# Designing a minibinder against a Fido domain-containing protein

Target sequence: MYKINYFSAEEAILLHDIEVIEKIGGLHGVKDKGRVFSVFEHLQNDDYYPDFETKLTVLVFNTVQFHMFNDGNKRSSIVFGIKFLTINHLDYLIPFFIETMENIVLWVAMGLIDFNFLKEIISSILYYEELTEKVKEKLVQIALAEENNK

Starting binder: MEELFEALSKLSKKELREAYEQYQVVSFGLMAGVLEMISSDDPEEKKAGRNILELFKEVSLAFKRAATLQDEEEERRRRR

The predicted pose of the binder on its target:
């Protein structure tokens, strides 16, 4: 059965609180609870987000870009991706997801990676378990641009 | 990991599901620590984290392979 399994906005808030308390310190809880609930409600809408790769992209991108939490949005985006993969029986992809996404979420936060390119990256992870040459070439350009802007 | 796959393939559908659920709880519970290891500036700690991720991948693939075989056999029996 290809039914997509979801976790709730309440579970997401709890996962974030654990990450903030145990890892980096900072302020508990959400900055905008409505954004968290909206993201998790809209994620389930197949008319806008028809497939798993689009939904995973939305989850990661919106967690970073909408600043849903007071602190730890980048780290939480990776944790939420891990949870989504796990509950959808794609836990074998988690190691590559983690290794790939560490720098990617930073570049999303900086505006260097937009939604469409993040979707290309996530599709490479899900379907090929490696980065395509096109994706690699784009990432090299972003890495060079980030280095020059330091 | 052929030994793990062989052991898992001998489980009933219920037993495999239960083992997988336990594995998911344990591996997810360890994942925050592994993320810290991967993010470390210490190259030995990064390497250890990557080794743990590789182990998780191998175990996850063994479960997936065992579950896939059970699903294919069940579907074949129901259609034939």
């Amino acid at each position: 059965m290809y039914k997509i399994n979801y976790f709730s906005a309440e579970e997401a808030i709890l996962l974030h609180d654990i990450e903030v308390i145990e890892k980096i310190g900072g302020l508990h809880g959400v900055k905008d609870k409505g954004r968290v609930f909206s993201v998790f409600e809209h994620l389930q809408n197949d008319d806008y987000y028809p497939d798993f790769e689009t939904k995973l992209t939305v989850l990661v991108f919106n967690t970073v870009q909408f600043h849903m939490f007071n602190d730890g949005n980048k780290r939480s985006s990776i944790v939420f991706g891990i949870k989504f993969l796990t509950i959808n029986h794609l836990d074998y992809l988690i190691p590559f997801f983690i290794e790939t996404m560490e720098n990617i979420v930073l570049w999303v936060a900086m505006g260097l990676i937009d939604f469409n390119f993040l979707k290309e990256i996530i599709s490479s992870i899900l379907y090929y378990e490696e980065l395509t040459e096109k994706v690699k070439e784009k990432l090299v350009q972003i890495a060079l641009a980030e280095e020059n802007n330091k | 990991m052929e030994e793990l796959f062989e052991a898992l393939s001998k489980l009933s559908k219920k037993e495999l599901r239960e083992a997988y659920e336990q594995y998911q709880v344990v591996s997810f519970g360890l994942m925050a620590g592994v993320l810290e290891m991967i993010s470390s500036d210490d190259p030995e700690e990064k390497k250890a984290g990557r080794n743990i991720l590789e182990l998780f991948k191998e175990v996850s693939l063994a479960f997936k392979r065992a579950a896939t075989l059970q699903d294919e056999e069940e579907e074949r029996r129901r259609r034939r």

All structures and effects on binding here are computed predictions, not measurements.

## Mutant 1

Problem: With phenylalanine in place of the binder's Tyr23, how well does it bind?

Solution: Better than before, by prediction, so this becomes the baseline. Either ring only grazes target Asp91, so losing the hydroxyl may act indirectly. Binder Phe56 now meets target Asp91 and Ile94, although binder Ser60 loses its hydrogen bond to Asp91.

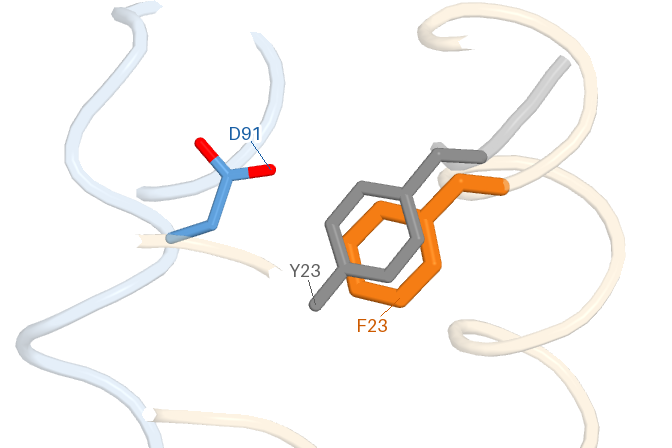
Phenylalanine in place of Tyr23 near target Asp91, with the old side chain gray, the new orange and the target blue. Dashes in these pictures mark polar contacts in a single prediction; the text counts only contacts that most of the models share.

## Mutant 2

Problem: If the binder had arginine in place of Tyr20 and tryptophan in place of Leu53, would binding stay the same?

Solution: No, it is predicted to fall sharply, and the baseline stays. Tyr20 hydrogen-bonds to target Asp91, and Leu53 rests against target Pro95, Ile98 and Glu99. Bulky tryptophan might crowd that patch, but the mutant has no reliable modelled pose to check.

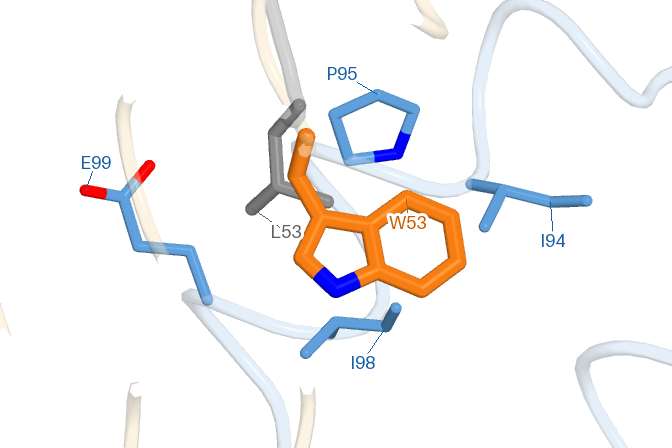
Tryptophan in place of Leu53, with target Ile94, Pro95, Ile98 and Glu99.

## Mutant 3

Problem: Gain, loss or no change from leucine in place of binder Phe56 and tyrosine in place of Leu61?

Solution: A large predicted loss, so neither is kept. Phe56 covers target Asp91, Ile94 and Pro95, while Leu61 touches target Tyr92. Losing the broad ring at 56 may matter, but the mutant cannot be placed with confidence.

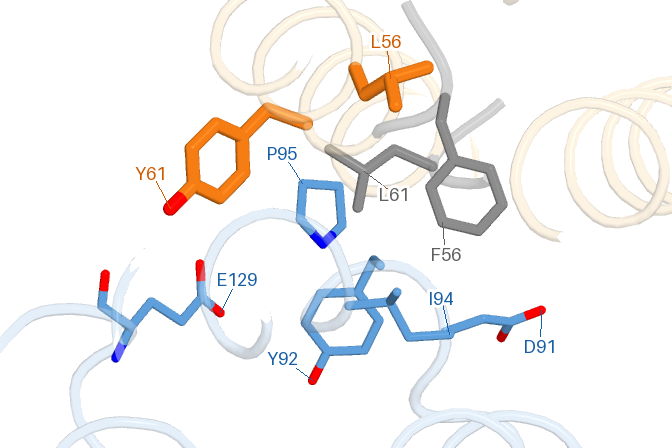
Leucine in place of Phe56 and tyrosine in place of Leu61, near target Asp91, Tyr92, Ile94 and Pro95.

## Mutant 4

Problem: How well does the binder do with threonine in place of Ala32 and tyrosine in place of Phe56?

Solution: It is predicted to bind better, and both join the baseline. Alanine merely touches target Glu19 and Lys23, whereas threonine hydrogen-bonds to both and reaches target Val79. Tyr56 keeps phenylalanine's contacts. Threonine's mix of hydroxyl and methyl is the likelier cause, though it is not tested alone.

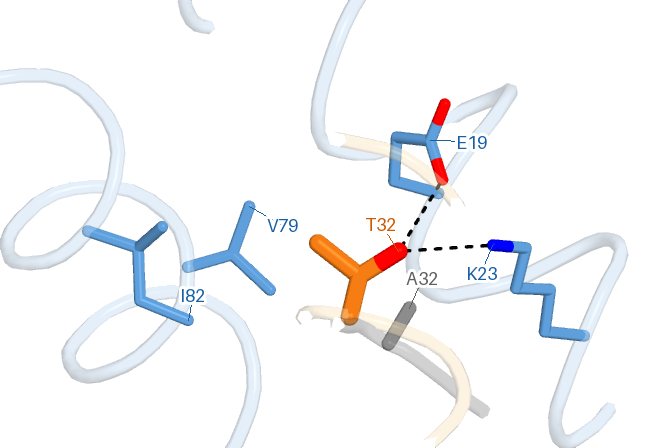
Threonine in place of Ala32, with target Glu19, Lys23 and Val79.

## Mutant 5

Problem: Would binding be unchanged with histidine in place of binder Tyr20 and tyrosine in place of Lys57?

Solution: No, it is expected to increase, and both carry forward. His20 preserves the hydrogen bond to target Asp91. Tyr57 trades lysine's salt bridge with target Glu129 for a hydrogen bond and lays its ring against target Pro95. Binder Gln24 also shifts its hydrogen bond from the target's Thr86 backbone to Asp91. Any of these could contribute.

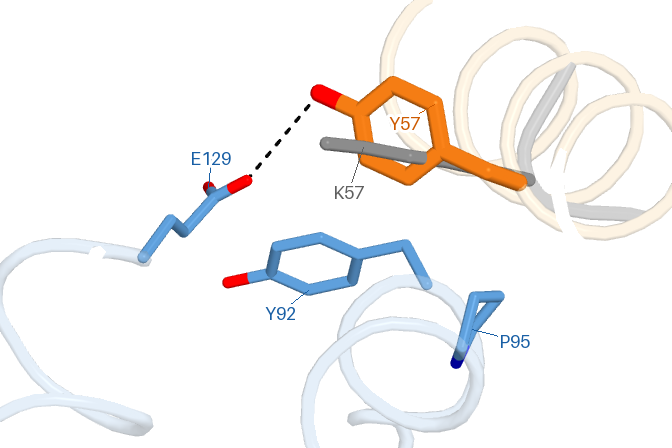
Tyrosine in place of Lys57, with target Tyr92, Pro95 and Glu129.

## Mutant 6

Problem: Does alanine in place of binder Ser60 bring a gain, a loss or no change?

Solution: No predicted change, so serine stays. Both small side chains nestle against target Asp91 and Tyr92. The serine hydroxyl, which no longer bonds to Asp91, appears dispensable.

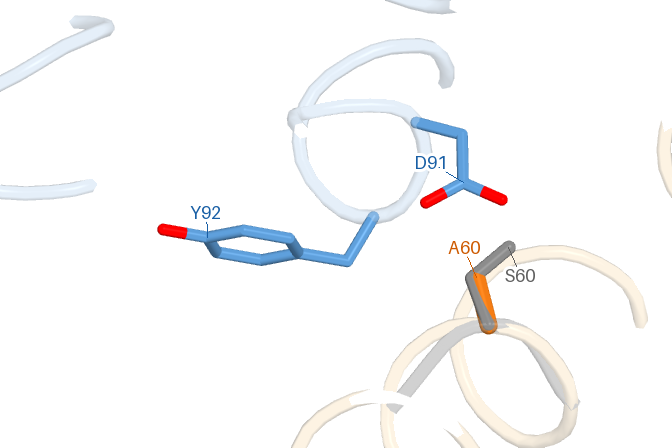
Alanine in place of Ser60, with target Asp91 and Tyr92.

## Mutant 7

Problem: After putting isoleucine in place of binder Leu35 and phenylalanine in place of Tyr56, how good is binding?

Solution: It is computed to be about the same, and the baseline stands. Isoleucine keeps leucine's contacts with target Arg75 and Ile78 but misses Ile98. Either ring at 56 covers the same patch, suggesting that the hydroxyl adds little.

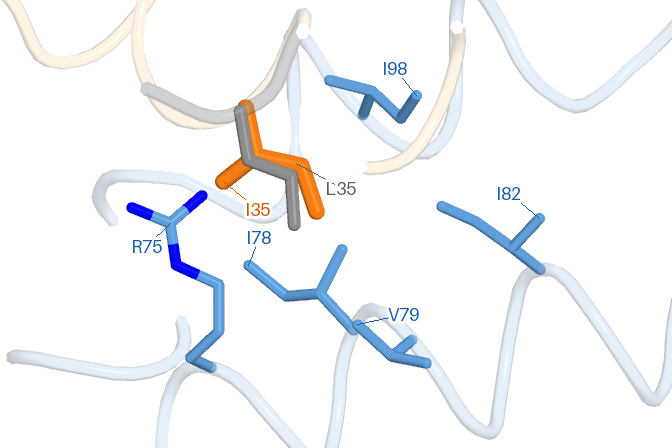
Isoleucine in place of Leu35, with target Arg75, Ile78 and Ile98.

## Mutant 8

Problem: If the binder had alanine in place of both Val34 and Ser60, would binding stay the same?

Solution: No, it is predicted to increase, making this the baseline. Position 34 has no lasting target contact either way, and Ala60 keeps serine's contacts. Binder Leu35 gains target Glu102 and binder Ile38 gains target Glu99, while binder Tyr57 loses its bond to target Glu129. Since Ala60 alone was neutral, Ala34 seems to matter, perhaps by letting its helix settle differently.

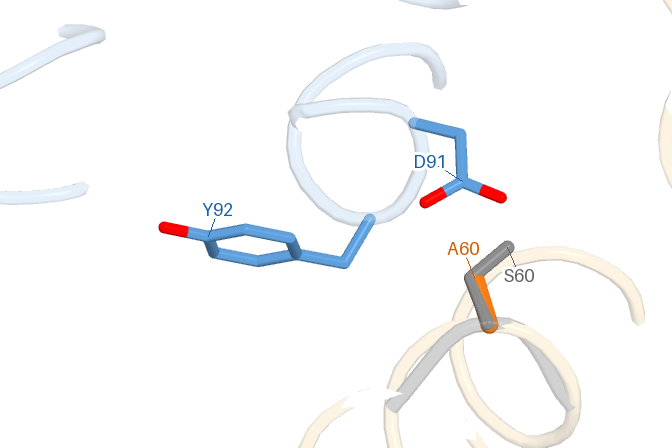
Alanine in place of Ser60, beside target Asp91 and Tyr92.

## Mutant 9

Problem: Gain, loss or no change from phenylalanine in place of binder Leu35 and leucine in place of Ala60?

Solution: A predicted loss, and both are dropped. The larger side chains keep their partners, but binder Ser39 loses its hydrogen bond to target Glu102, and binder Ile38 leaves target Glu99. Extra bulk may displace these neighbors, and a new salt bridge from binder Lys46 to Glu102 does not compensate.

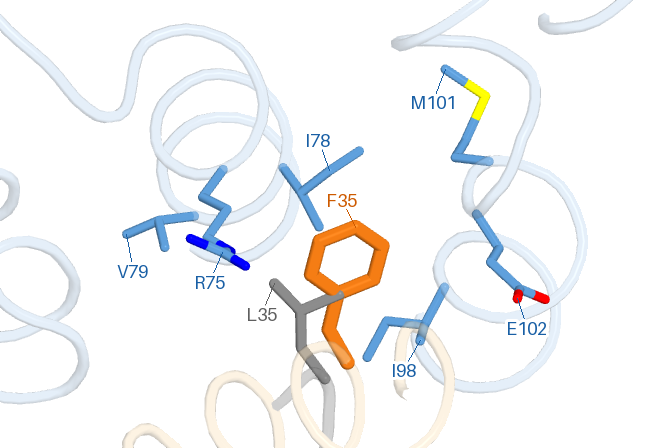
Phenylalanine in place of Leu35, with target Arg75, Ile78, Ile98 and Glu102.

## Mutant 10

Problem: How well does the binder bind with valine in place of Phe23 and leucine in place of Phe28?

Solution: It is expected to bind less well, so the baseline stays. Val23 gives up a faint contact with target Asp91. Leu28 still touches target Leu15, Glu19 and Ile82 but no longer Lys83. That surface may need a broad ring, though either substitution could be responsible.

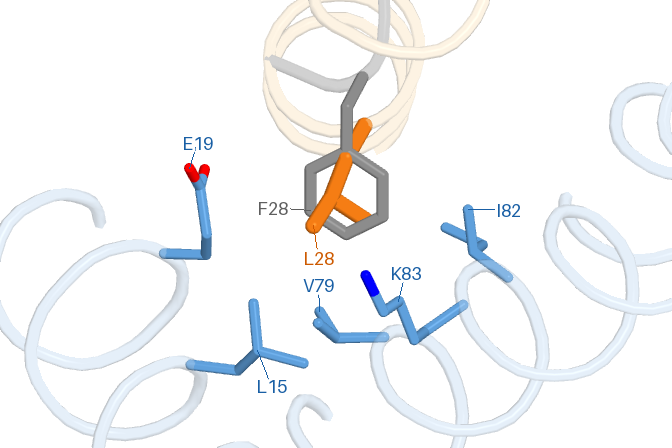
Leucine in place of Phe28, with target Leu15, Glu19, Ile82 and Lys83.

## Mutant 11

Problem: If lysine in place of binder Arg50 were the only difference, would binding remain the same?

Solution: Yes, roughly, by prediction, and arginine stays. Both are positively charged and only brush target Glu99, so little changes at the interface.

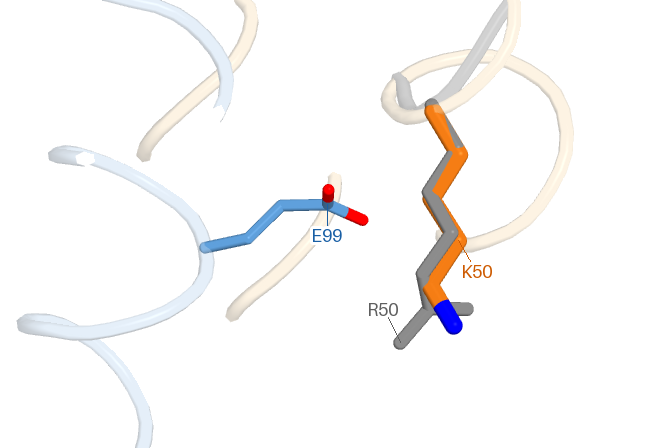
Lysine in place of Arg50, near target Glu99.

## Mutant 12

Problem: Do proline in place of binder Phe23 and glutamate in place of Gln24 bring a gain, a loss or no change?

Solution: A large predicted loss, and neither is kept. Glu24 still touches target Thr86, but binder positions 20, 23 and 24 all lose ground at target Asp91, including the hydrogen bonds from His20 and Gln24. Glutamate may repel that aspartate, and proline may distort the helix.

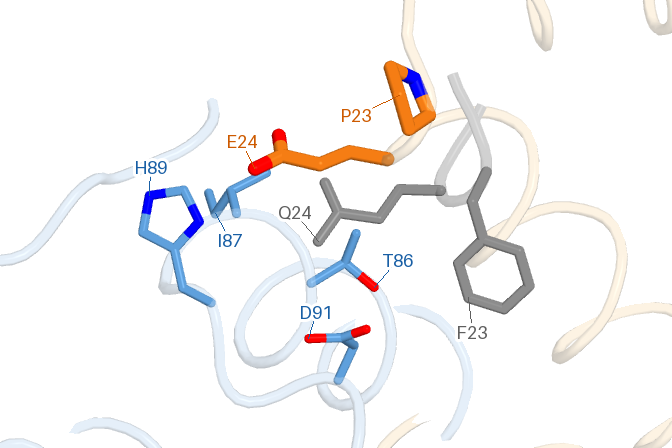
Proline in place of Phe23 and glutamate in place of Gln24, near target Thr86 and Asp91.

## Mutant 13

Problem: With lysine in place of His20 and tyrosine in place of Leu35, how well does the binder bind?

Solution: Less well, as modelled, leaving the baseline unchanged. Lys20 replaces histidine's hydrogen bond and packing at target Asp91 with a salt bridge. Tyr35 and binder Ser39 both lose target Glu102, which pairs with binder Lys46 instead. As in mutant 9, a ring at 35 may be too bulky.

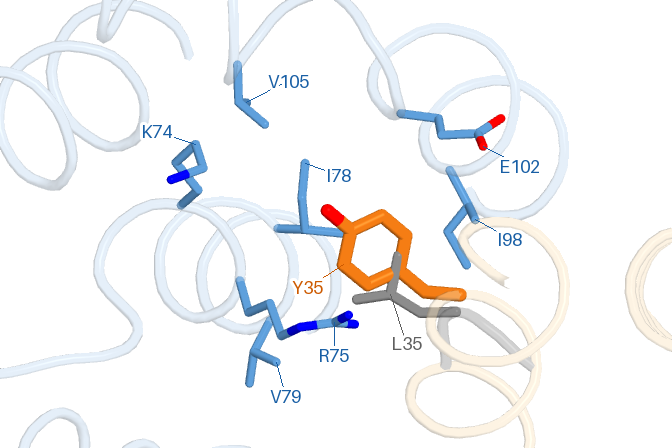
Tyrosine in place of Leu35, with target Arg75, Ile78, Ile98 and Glu102.

## Mutant 14

Problem: Would binding remain the same with asparagine in place of binder Gln24 and glutamate in place of Arg50?

Solution: Yes, it is expected to be similar, and the baseline stands. The shorter amide still touches target Thr86 and hydrogen-bonds to target Asp91. Reversing the charge at 50 removes only a marginal contact with target Glu99.

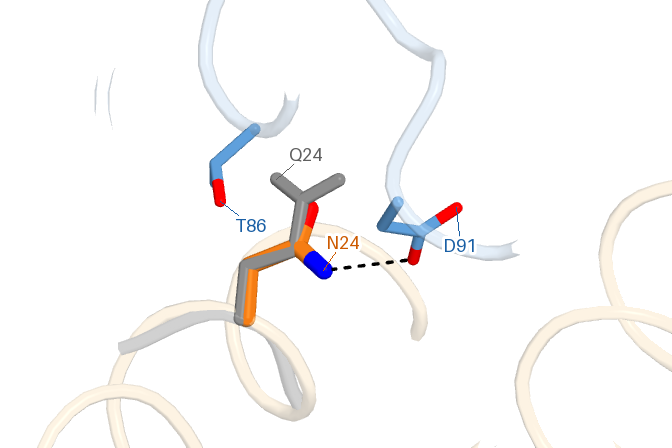
Asparagine in place of Gln24, with target Thr86 and Asp91.

## Mutant 15

Problem: Gain, loss or no change from tryptophan in place of binder Tyr56 and asparagine in place of Leu61?

Solution: A large predicted loss, so both are discarded. Trp56 still meets target Asp91, Ile94 and Pro95, and position 61 still skims target Tyr92. Binder Ser39 stops packing against target Glu102, but the contacts do not explain so large a drop.

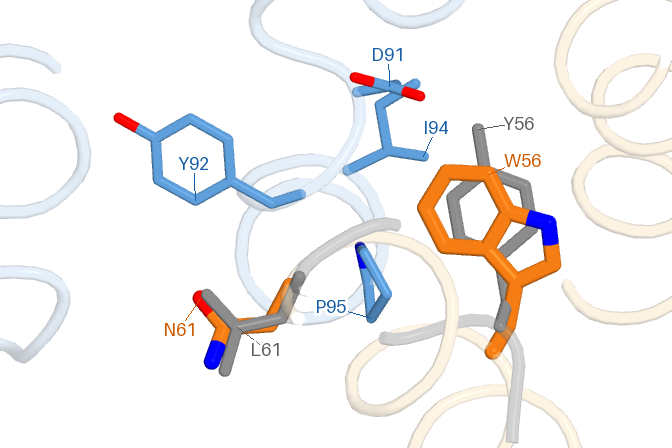
Tryptophan in place of Tyr56 and asparagine in place of Leu61, near target Asp91, Tyr92, Ile94 and Pro95.

## Mutant 16

Problem: How good is binding with tyrosine in place of binder Arg50 and methionine in place of Leu61?

Solution: It is predicted to be about as good as before, and the baseline stays. Tyr50 and Met61 make firmer contact with target Glu99 and Tyr92, respectively. Binder Ile38 loses target Ile98 and Glu99, which may cancel the benefit.

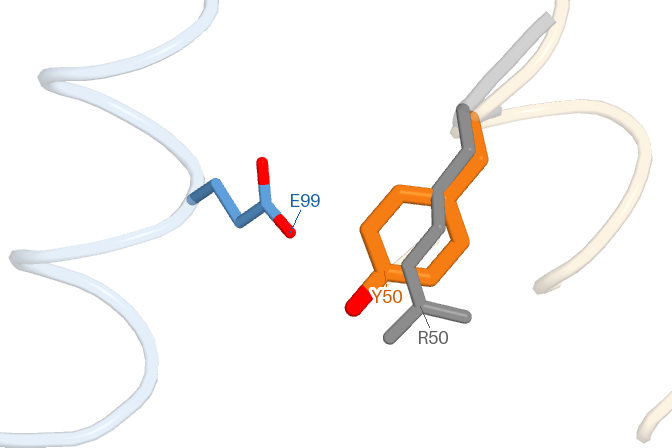
Tyrosine in place of Arg50, near target Glu99.

## Mutant 17

Problem: If the binder had lysine in place of Leu53 and valine in place of Tyr57, would binding stay the same?

Solution: No, it is predicted to fall steeply, and neither is kept. Lys53 forms a salt bridge with target Glu99 but abandons target Ile98, while the smaller Val57 still touches target Pro95. Binder Gly29 and Thr32 lose their hydrogen bonds to target Lys23. A charge may be a poor trade for nonpolar cover here.

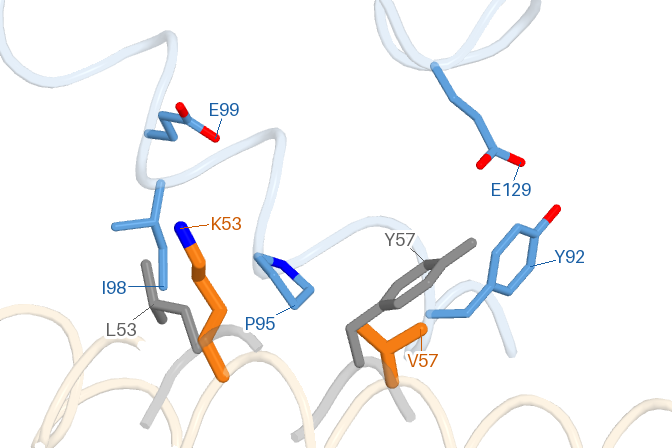
Lysine in place of Leu53 and valine in place of Tyr57, near target Pro95, Ile98 and Glu99.

## What this target wants

The best design is mutant 8, predicted to bind far better than the start. It carries the substitutions His20, Phe23, Thr32, Ala34, Tyr56, Tyr57 and Ala60.

Final binder: MEELFEALSKLSKKELREAHEQFQVVSFGLMTGALEMISSDDPEEKKAGRNILELYYEVALAFKRAATLQDEEEERRRRR

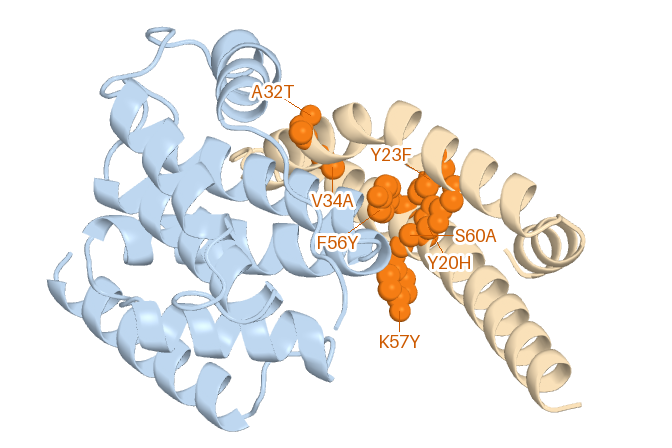
The final complex, target pale blue and binder pale orange, with changed side chains as orange spheres.

The predictions favor a nonpolar center spread over two binder helices. Phe28 covers target Leu15 and Ile82, while Met31, Leu35, Ile38 and Leu53 surround target Ile98. Near target Pro95, they favor tyrosine or phenylalanine at binder position 56 and tyrosine at 57.

Around this center, they favor uncharged hydrogen-bonding groups: binder His20 and an amide at 24 for target Asp91, binder Thr32 for target Glu19 and Lys23, and binder Ser39 for target Arg75 and Glu102. Small residues suit binder positions 34 and 60, and position 50 is tolerant.

The predictions disfavor rings at 35, tryptophan at 53 or 56, leucine at 28, 56 or 60, proline at 23, and charges at 20, 24 or 53. Each appeared alongside another substitution, so its individual cost remains uncertain.